Fitting a helical minibinder to a bacterial four helix bundle protein

The chemical problem at this site was how to cover a long, greasy surface that also carried charges. The target, a bacterial four helix bundle protein, presented aliphatic and aromatic side chains along neighboring helices, interspersed with arginines, glutamines and acids. Burying nonpolar surface generally helps binding, whereas a polar group that loses its water needs a new partner.

The target sequence was: MDNTAEGFDDTSSKEFIKFLGYSLRSCSEVQSQLYRALDCQYVTNEEFSRPYELAGDCRGQIKAFRGYLRKRDKG

The starting binder, 92 residues with two long helices, was: SEERKERAKEKLKKIEEIADDFEKEFLKALRINIKKLEEYLKKYGKDDDEDEEVLEEILDILIELKEKVKEFLVVLYPLLEKKMEEIIKEEN

Modelled complex:
Amino acid sequence: MDNTAEGFDDTSSKEFIKFLGYSLRSCSEVQSQLYRALDCQYVTNEEFSRPYELAGDCRGQIKAFRGYLRKRDKG
Amino acid sequence: SEERKERAKEKLKKIEEIADDFEKEFLKALRINIKKLEEYLKKYGKDDDEDEEVLEEILDILIELKEKVKEFLVVLYPLLEKKMEEIIKEEN
């Protein structure tokens, strides 16, 4: 999907807040599925640790940015 | 067991769908917005007010997030490929 807005105006911010929301839920889902795979022994602890951590890092940064944008939209 | 194998395949396919969406949609959106902001700031970056500072902050956040998403996908895809191959070999 192409963004055509110049700069980072109100329309871009609102669209990005939506993207960040979907992406936040996606990161949580990956963490959930990785943890279930660990519990069922489909992955080892060594295979689990790094992607789980990175998904969490992504989730944290996405959450922070989304909060930042929402705060600025309110004024 | 066969049921456990099918559940594992479904879980891995779900993760793969999310990873593909991240690469095709989210990472693409990050790259596009980074480029737009860089071009905007290069063209109009003589503005000495709060707007320029906010856009620079957003740009920094987008760049950092892009790099983290890339790092995540680089780690995640090989794991998915490896585990799917292991399950397929066990089906014979």
């Amino acid at each position: 999907m192409d963004n055509t807005a110049e700069g980072f105006d109100d329309t871009s911010s609102k669209e990005f807040i939506k993207f960040l929301g979907y992406s936040l839920r996606s990161c949580s889902e990956v963490q959930s599925q990785l943890y279930r795979a660990l519990d069922c022994q489909y992955v080892t602890n060594e295979e689990f640790s790094r992607p789980y951590e990175l998904a969490g890092d992504c989730r944290g940064q996405i959450k922070a940015f989304r909060g930042y944008l929402r705060k600025r939209d309110k004024g | 067991s066969e049921e456990r194998k099918e559940r594992a395949k479904e879980k891995l396919k779900k993760i793969e769908e999310i990873a593909d969406d991240f690469e095709k949609e989210f990472l693409k959106a990050l790259r596009i917005n980074i480029k737009k902001l860089e071009e905007y700031l290069k063209k109009y970056g003589k503005d000495d007010d709060e707007d320029e500072e906010v856009l620079e902050e957003i740009l920094d956040i987008l760049i950092e997030l892009k790099e983290k998403v890339k790092e995540f996908l680089v780690v995640l895809y090989p794991l998915l490929e490896k585990k799917m191959e292991e399950i397929i070999k066990e089906e014979n």

All structures and changes in binding here were computed, and none was measured. Each mutant was made from the best design so far, the baseline, and compared with it. Edits always refer to the binder.

For A8K/D47E, the predicted verdict was neutral for binding. On the binder's first helix, K8 lay against target Y42 as alanine had, while position 47, in a binder loop, made no lasting contact with either acid. Some contacts shifted elsewhere, but neither new side chain found a new partner, and the baseline stayed.

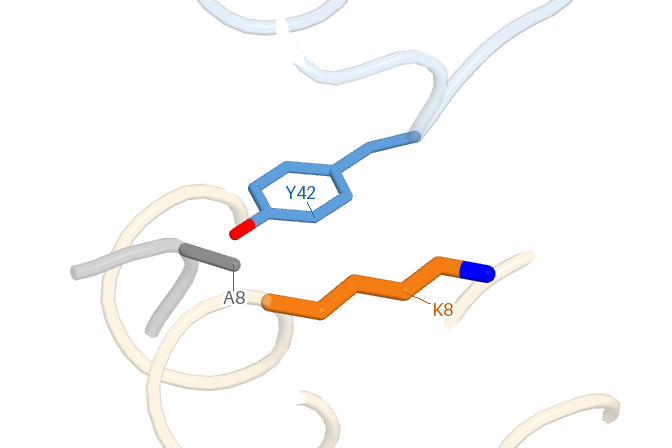
A8K is shown beside target Y42, with the old side chain in gray, the new one in orange and the target's residues in blue. Throughout, dashed lines are the polar contacts of just the one model drawn; the text follows the consensus of the predictions, so the two can differ.

F22Y/E57I was predicted to weaken binding severely and was dropped. Binder F22 had rested on target S23, S26 and C27, and binder E57 had hydrogen bonded to target Y68. The mutant could not be placed reliably, so any explanation is inference: the added hydroxyl may have lacked room, and isoleucine could not have kept that hydrogen bond.

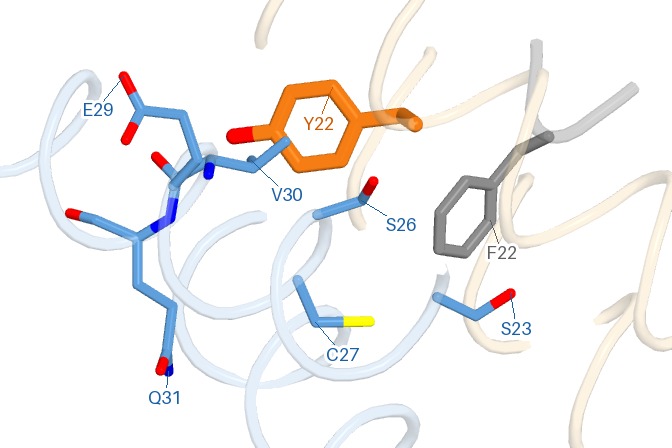
F22Y is overlaid on the baseline pose, near target S23, S26 and C27.

As for K36F/L55Q, it was expected to bind far more loosely, and it too was discarded. Binder K36 had made no stable contact, and binder L55 had only grazed target F8. No trustworthy pose emerged, and those sparse contacts did not explain so large a loss.

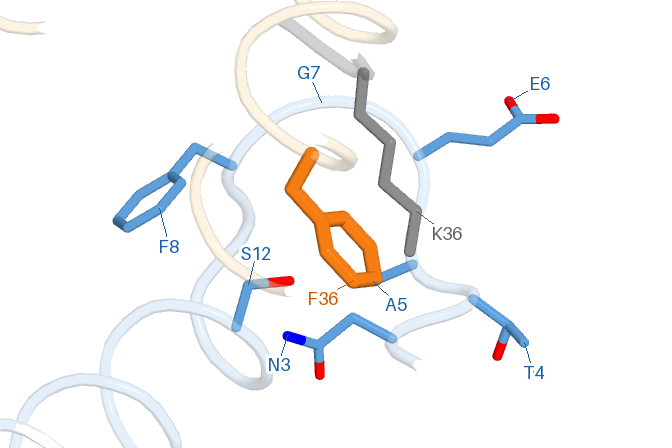
K36F is superimposed on the baseline pose, with target N3 through F8 and S12.

In the modelled complex, R4H/I15L/Y40L/E57Q bound much less favorably than the baseline, which was retained. Binder R4 had made a backbone hydrogen bond with target Y42, and binder I15 had nestled among target V30, Q33 and L34. Binder Y40 had touched target G7, and binder E57 had bonded to target Y68. With the mutant's placement uncertain, no single edit could be blamed.

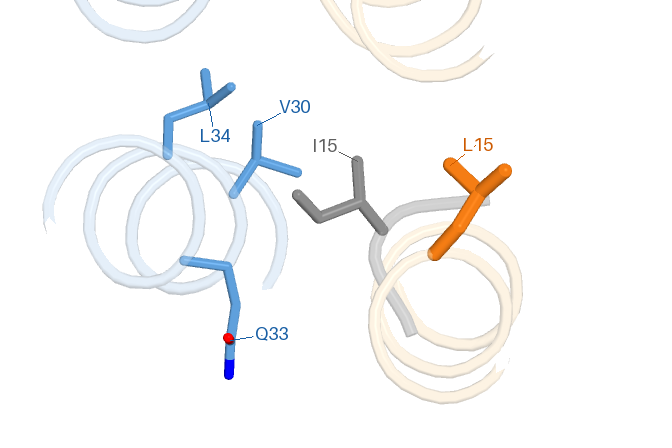
I15L is laid onto the baseline pose beside target V30, Q33 and L34.

The computed verdict on N33K/L79F was stabilizing for binding. On the second helix, binder L79 had contacted only target E47, whereas phenylalanine also reached L34, V43 and P51, plausibly filling a nonpolar hollow that leucine left open. Binder K33 kept the contact with target F16 and added a hydrogen bond to target S12. Either edit could have supplied the gain, and both entered the baseline.

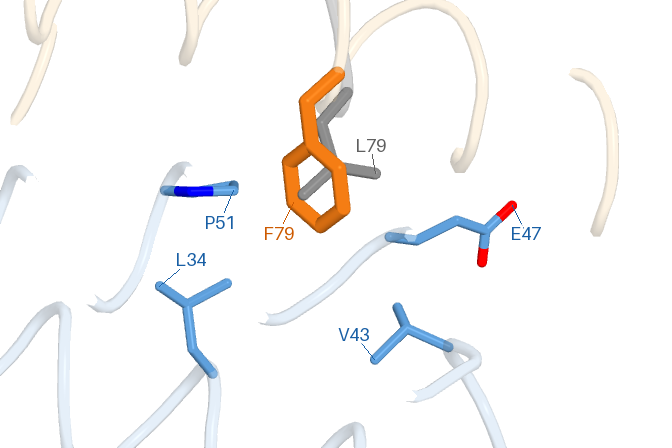
L79F is shown among target L34, V43, E47 and P51.

K11S/A29N/K36E/I61R was predicted to strengthen binding. Binder K11 had pressed against target R36, putting like charges together. Serine removed that pairing and hydrogen bonded to target Q33. Binder R61 kept the contact with target F65 and extended to Y68, a reasonable setting for arginine, which often lies against aromatic rings, although binder I58 lost its own contact there. Binder N29 stayed on target F19, and binder E36 had no steady partner. Relief of repulsion was an attractive explanation, but it was not isolated. All four edits were carried forward.

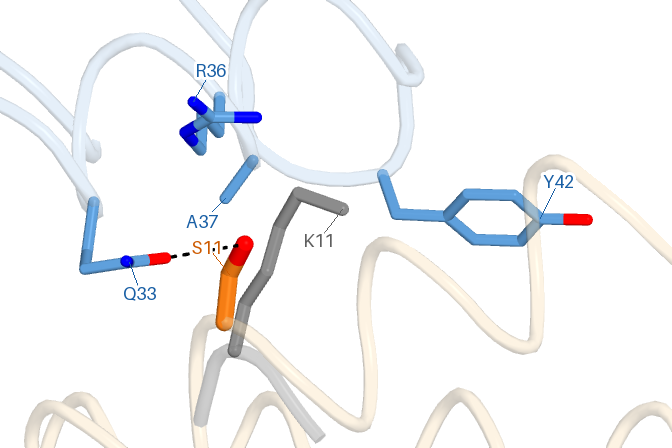
K11S is shown with target Q33, R36, A37 and Y42.

With I18T/V69I/F79L/K83Y, the binder was expected to hold the target more loosely, so the baseline stood. Restoring leucine at 79 gave up target L34, V43 and P51, which supported the case for the ring. Binder T18 also lost target E29, while binder I69 only brushed target C58, as valine had. Binder Y83 kept a hydrogen bond to the backbone of target Y42 but traded the salt bridge with target E47 for a hydrogen bond. Several losses may have added up.

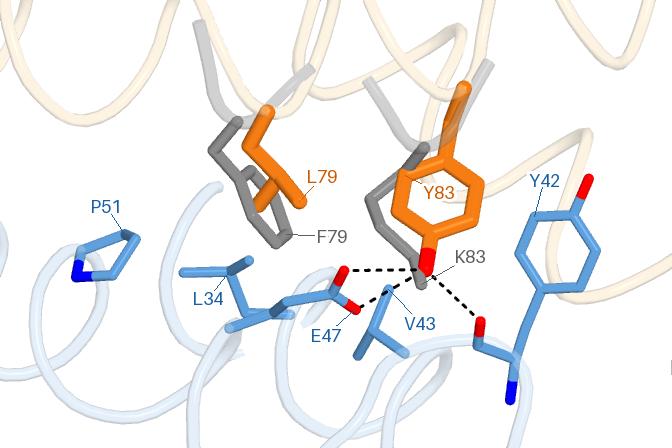
K83Y and F79L are shown near target L34, Y42, V43, E47 and P51.

In the model, F26L/K83H bound about as favorably as the baseline and was not adopted. Binder L26 held target F19 and S23 but no longer reached L20 or I62. Binder H83 still lay on target V43 and E47, without lysine's salt bridge or backbone hydrogen bond. A close approach between binder E86 and target E47 also vanished, perhaps offsetting those losses.

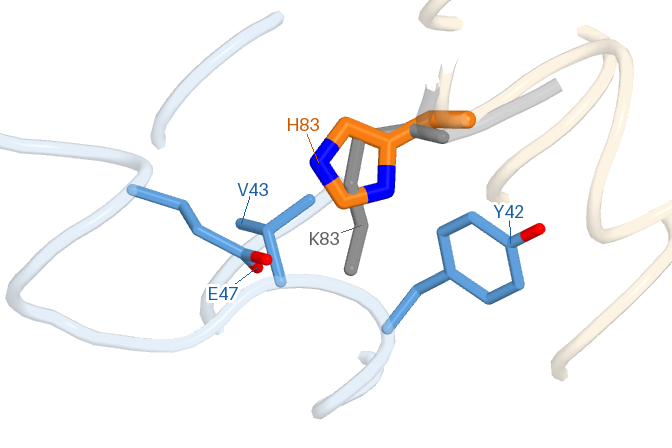
K83H is shown beside target Y42, V43 and E47.

R4F/F26M came out neutral for predicted binding, leaving the baseline in place. Binder F4 kept the contact with target C40 but lost arginine's hydrogen bond to target Q41. Binder M26 retained target F19, S23 and I62 and missed L20, suggesting that a flexible nonpolar chain could do most of the ring's work.

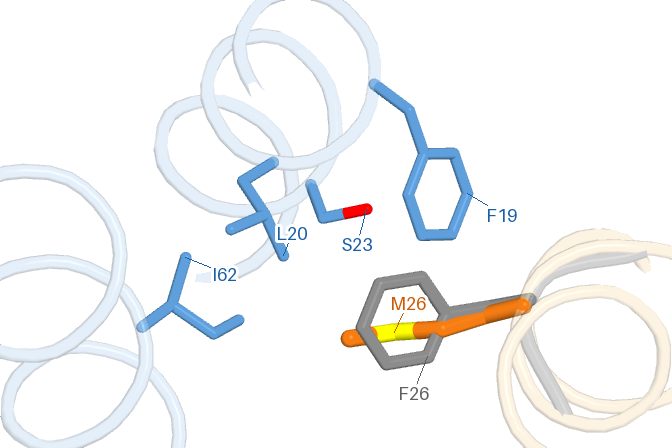
F26M is shown with target F19, L20, S23 and I62.

L37F/L76E was predicted to weaken binding greatly and was rejected. The new contacts looked appealing: binder F37 reached target F8, and binder E76 formed a salt bridge with target R50, where leucine had merely skimmed target P51. However, binder I15 lost target V30 and L34, and binder K5 lost target Y42. A carboxylate this near the nonpolar interface may have cost more in dehydration and disturbed packing than its salt bridge repaid.

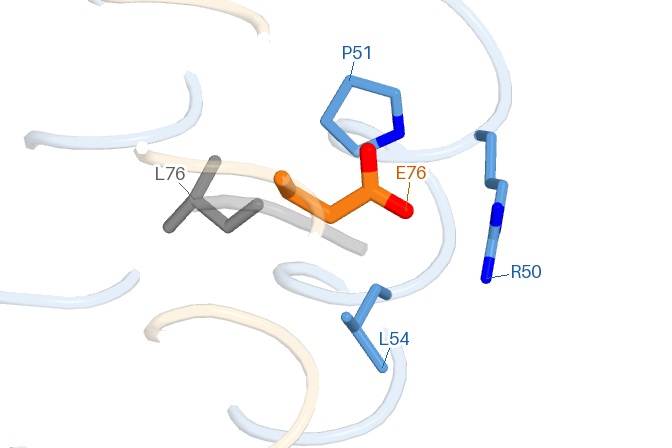
L76E is shown near target R50, P51 and L54.

As for K14Y/L30I, its computed binding was much like the baseline's, and it was not kept. Binder Y14 added target E29 to the existing contact with Q33, and binder I30 sat on target F16 as leucine had. The extra aromatic surface brought no evident benefit.

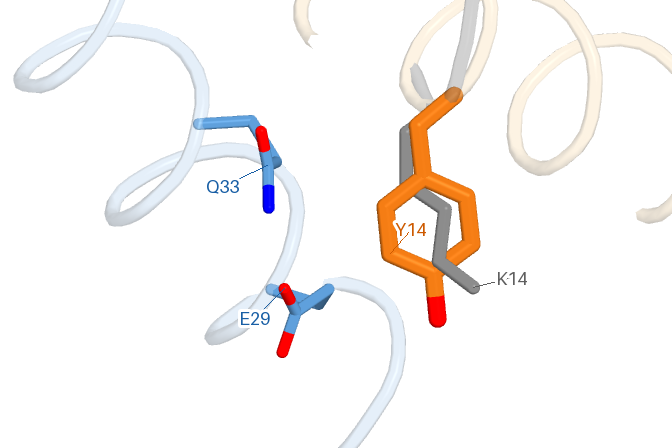
K14Y is shown beside target E29 and Q33.

The modelled L62P/E90T complex was about as favorable as the baseline, which remained. Binder P62 kept target F65 but lost F16, and binder T90 gave up a faint contact with target Y42. Elsewhere some packing was lost, while binder L65 gained a backbone hydrogen bond with target Q61. Proline usually disrupts a helix, so this tolerance deserved caution, and the contacts did not clearly explain it.

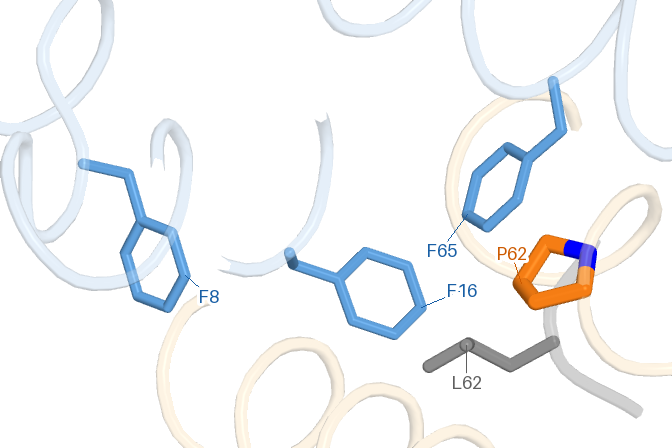
L62P is shown with target F8, F16 and F65.

For Y40K/V54D/I58T/F72M, the predicted verdict was neutral, and nothing was carried forward. Binder D54 turned a packing contact with target R72 into a salt bridge. Binder T58 lost target F8 and L69 but hydrogen bonded to Y68, and binder K40 let go of target A5. Binder M72 kept target L54, A55 and C58 while losing V30, which binder L76 picked up. Polar gains may have balanced the thinner packing.

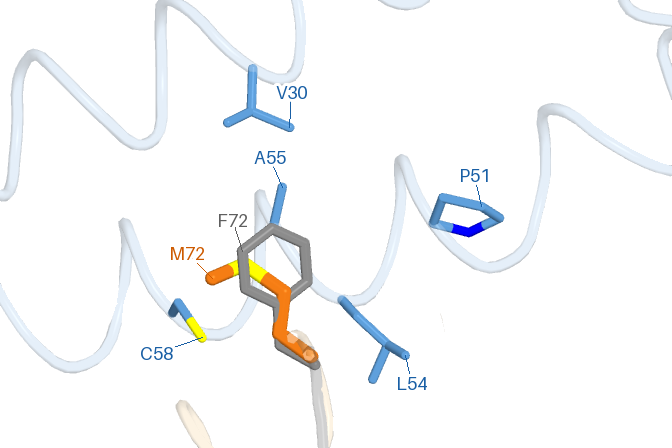
F72M is shown among target V30, P51, L54, A55 and C58.

R4F/K5L was predicted to weaken binding and was set aside. Binder F4 lost the hydrogen bond to target Q41 and this time scarcely reached C40, while binder L5 stayed on target Y42. Since R4F had been tolerated alongside F26M, the missing bond alone seemed an insufficient explanation. Replacing two adjacent charged residues with greasy ones may have mattered.

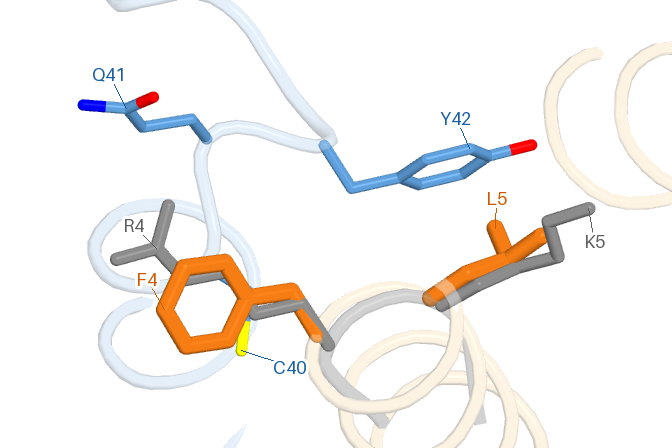
R4F and K5L are shown near target C40, Q41 and Y42.

With F26M/E71R, expected binding stayed about level, and the baseline was unchanged. Binder M26 again held target F19, S23 and I62. Reversing the charge at binder 71 broke the salt bridge with target R50, and the one between binder K68 and target D57 also went, while binder E64 gained a hydrogen bond to target Q61. Those bridges appeared dispensable here, perhaps because water competes well for such charges.

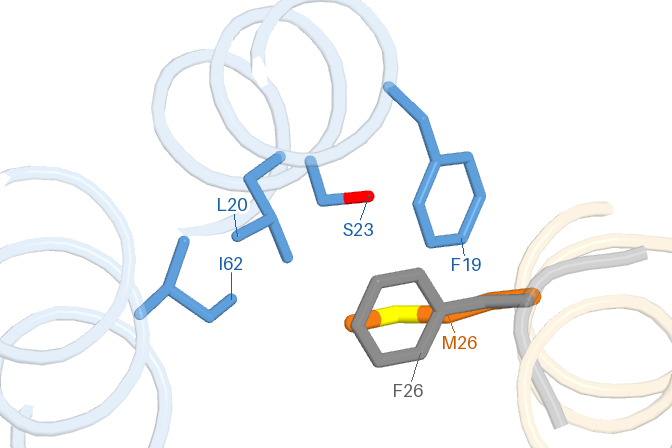
F26M is shown against target F19, L20, S23 and I62.

In the model, I15L/I18M/I58M/L76E bound far less favorably than the baseline and was discarded. Binder L15 lost target V30 and L34 and hardly met Q33, with which binder S11 also lost its hydrogen bond. Binder M18 exchanged target S26 for Q33, binder M58 exchanged target F8 for Y68, and binder E76 again paired with target R50. I15L and L76E had each appeared in an earlier large loss, making both suspects, though neither was tested alone.

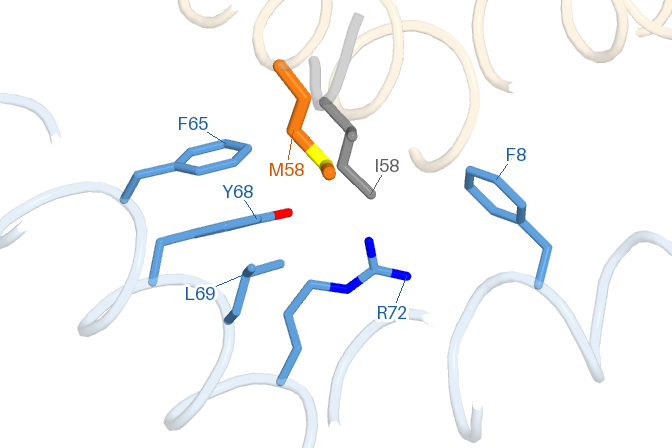
I58M is shown with target F8, F65, Y68, L69 and R72.

The computed verdict on K5L/A8M/Y40K/I58V was neutral, so the baseline held. Binder L5 remained on target Y42, and binder M8 reached target A37 and V43 while keeping Y42 and leaving C40. Binder K40 swapped packing on target A5 for a hydrogen bond to the backbone of target G7. Binder V58 preserved the contacts with target F8, F65 and L69, suggesting that a smaller branched chain sufficed.

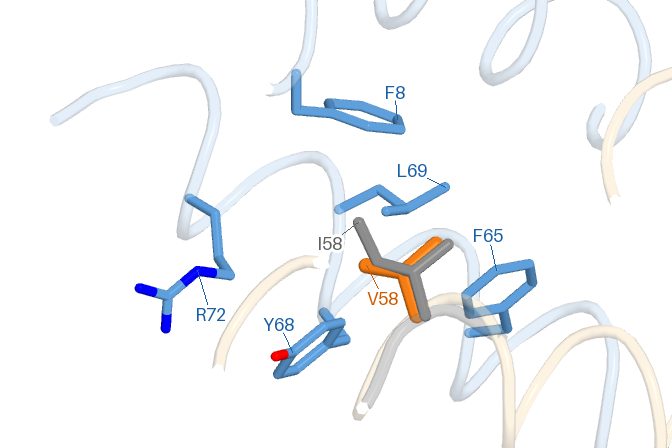
I58V is shown near target F8, F65, Y68, L69 and R72.

The best design overall carried K11S/A29N/N33K/K36E/I61R/L79F. It was predicted to bind better than the start, with a confidently modelled interface.

Its sequence was: SEERKERAKESLKKIEEIADDFEKEFLKNLRIKIKELEEYLKKYGKDDDEDEEVLEEILDRLIELKEKVKEFLVVLYPFLEKKMEEIIKEEN

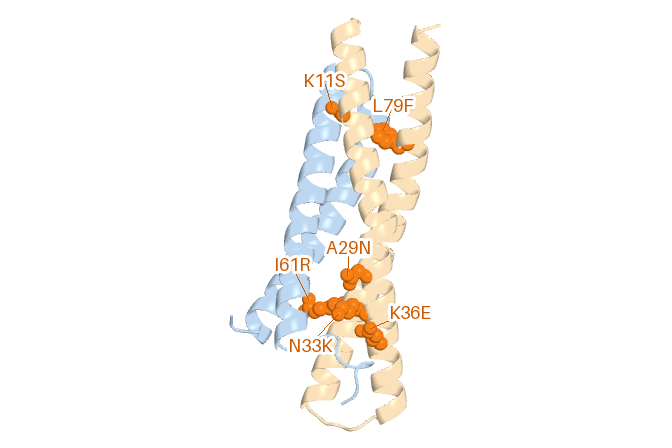
The whole final complex is shown with the target in pale blue, the binder in pale orange and the side chains that differ from the start as orange spheres.

The predictions favored a continuous nonpolar face, built from binder I15, I18, F22, F26 and L30 on the first helix and I58, L62, L65, F72, V75 and F79 on the second. The strongest hints were for isoleucine at 15, against target V30 and L34, and phenylalanine at 79, against target L34, V43 and P51. Binder position 26 accepted leucine or methionine, 58 valine or threonine, and 72 methionine. Around that face, the favored combination had a small neutral hydrogen bonder at 11 for target Q33, lysine at 33 for target S12, and arginine at 61 against target F65 and Y68.

The predictions argued against a positive charge at binder 11 beside target R36, leucine at binder 15, glutamate at 76, and greasy residues at both 4 and 5. Tyrosine at binder 22, replacement of binder E57, and K36F/L55Q also accompanied large predicted losses. Because every mutant combined edits, these preferences remained inferences, but preserving nonpolar packing generally looked more valuable than adding a salt bridge.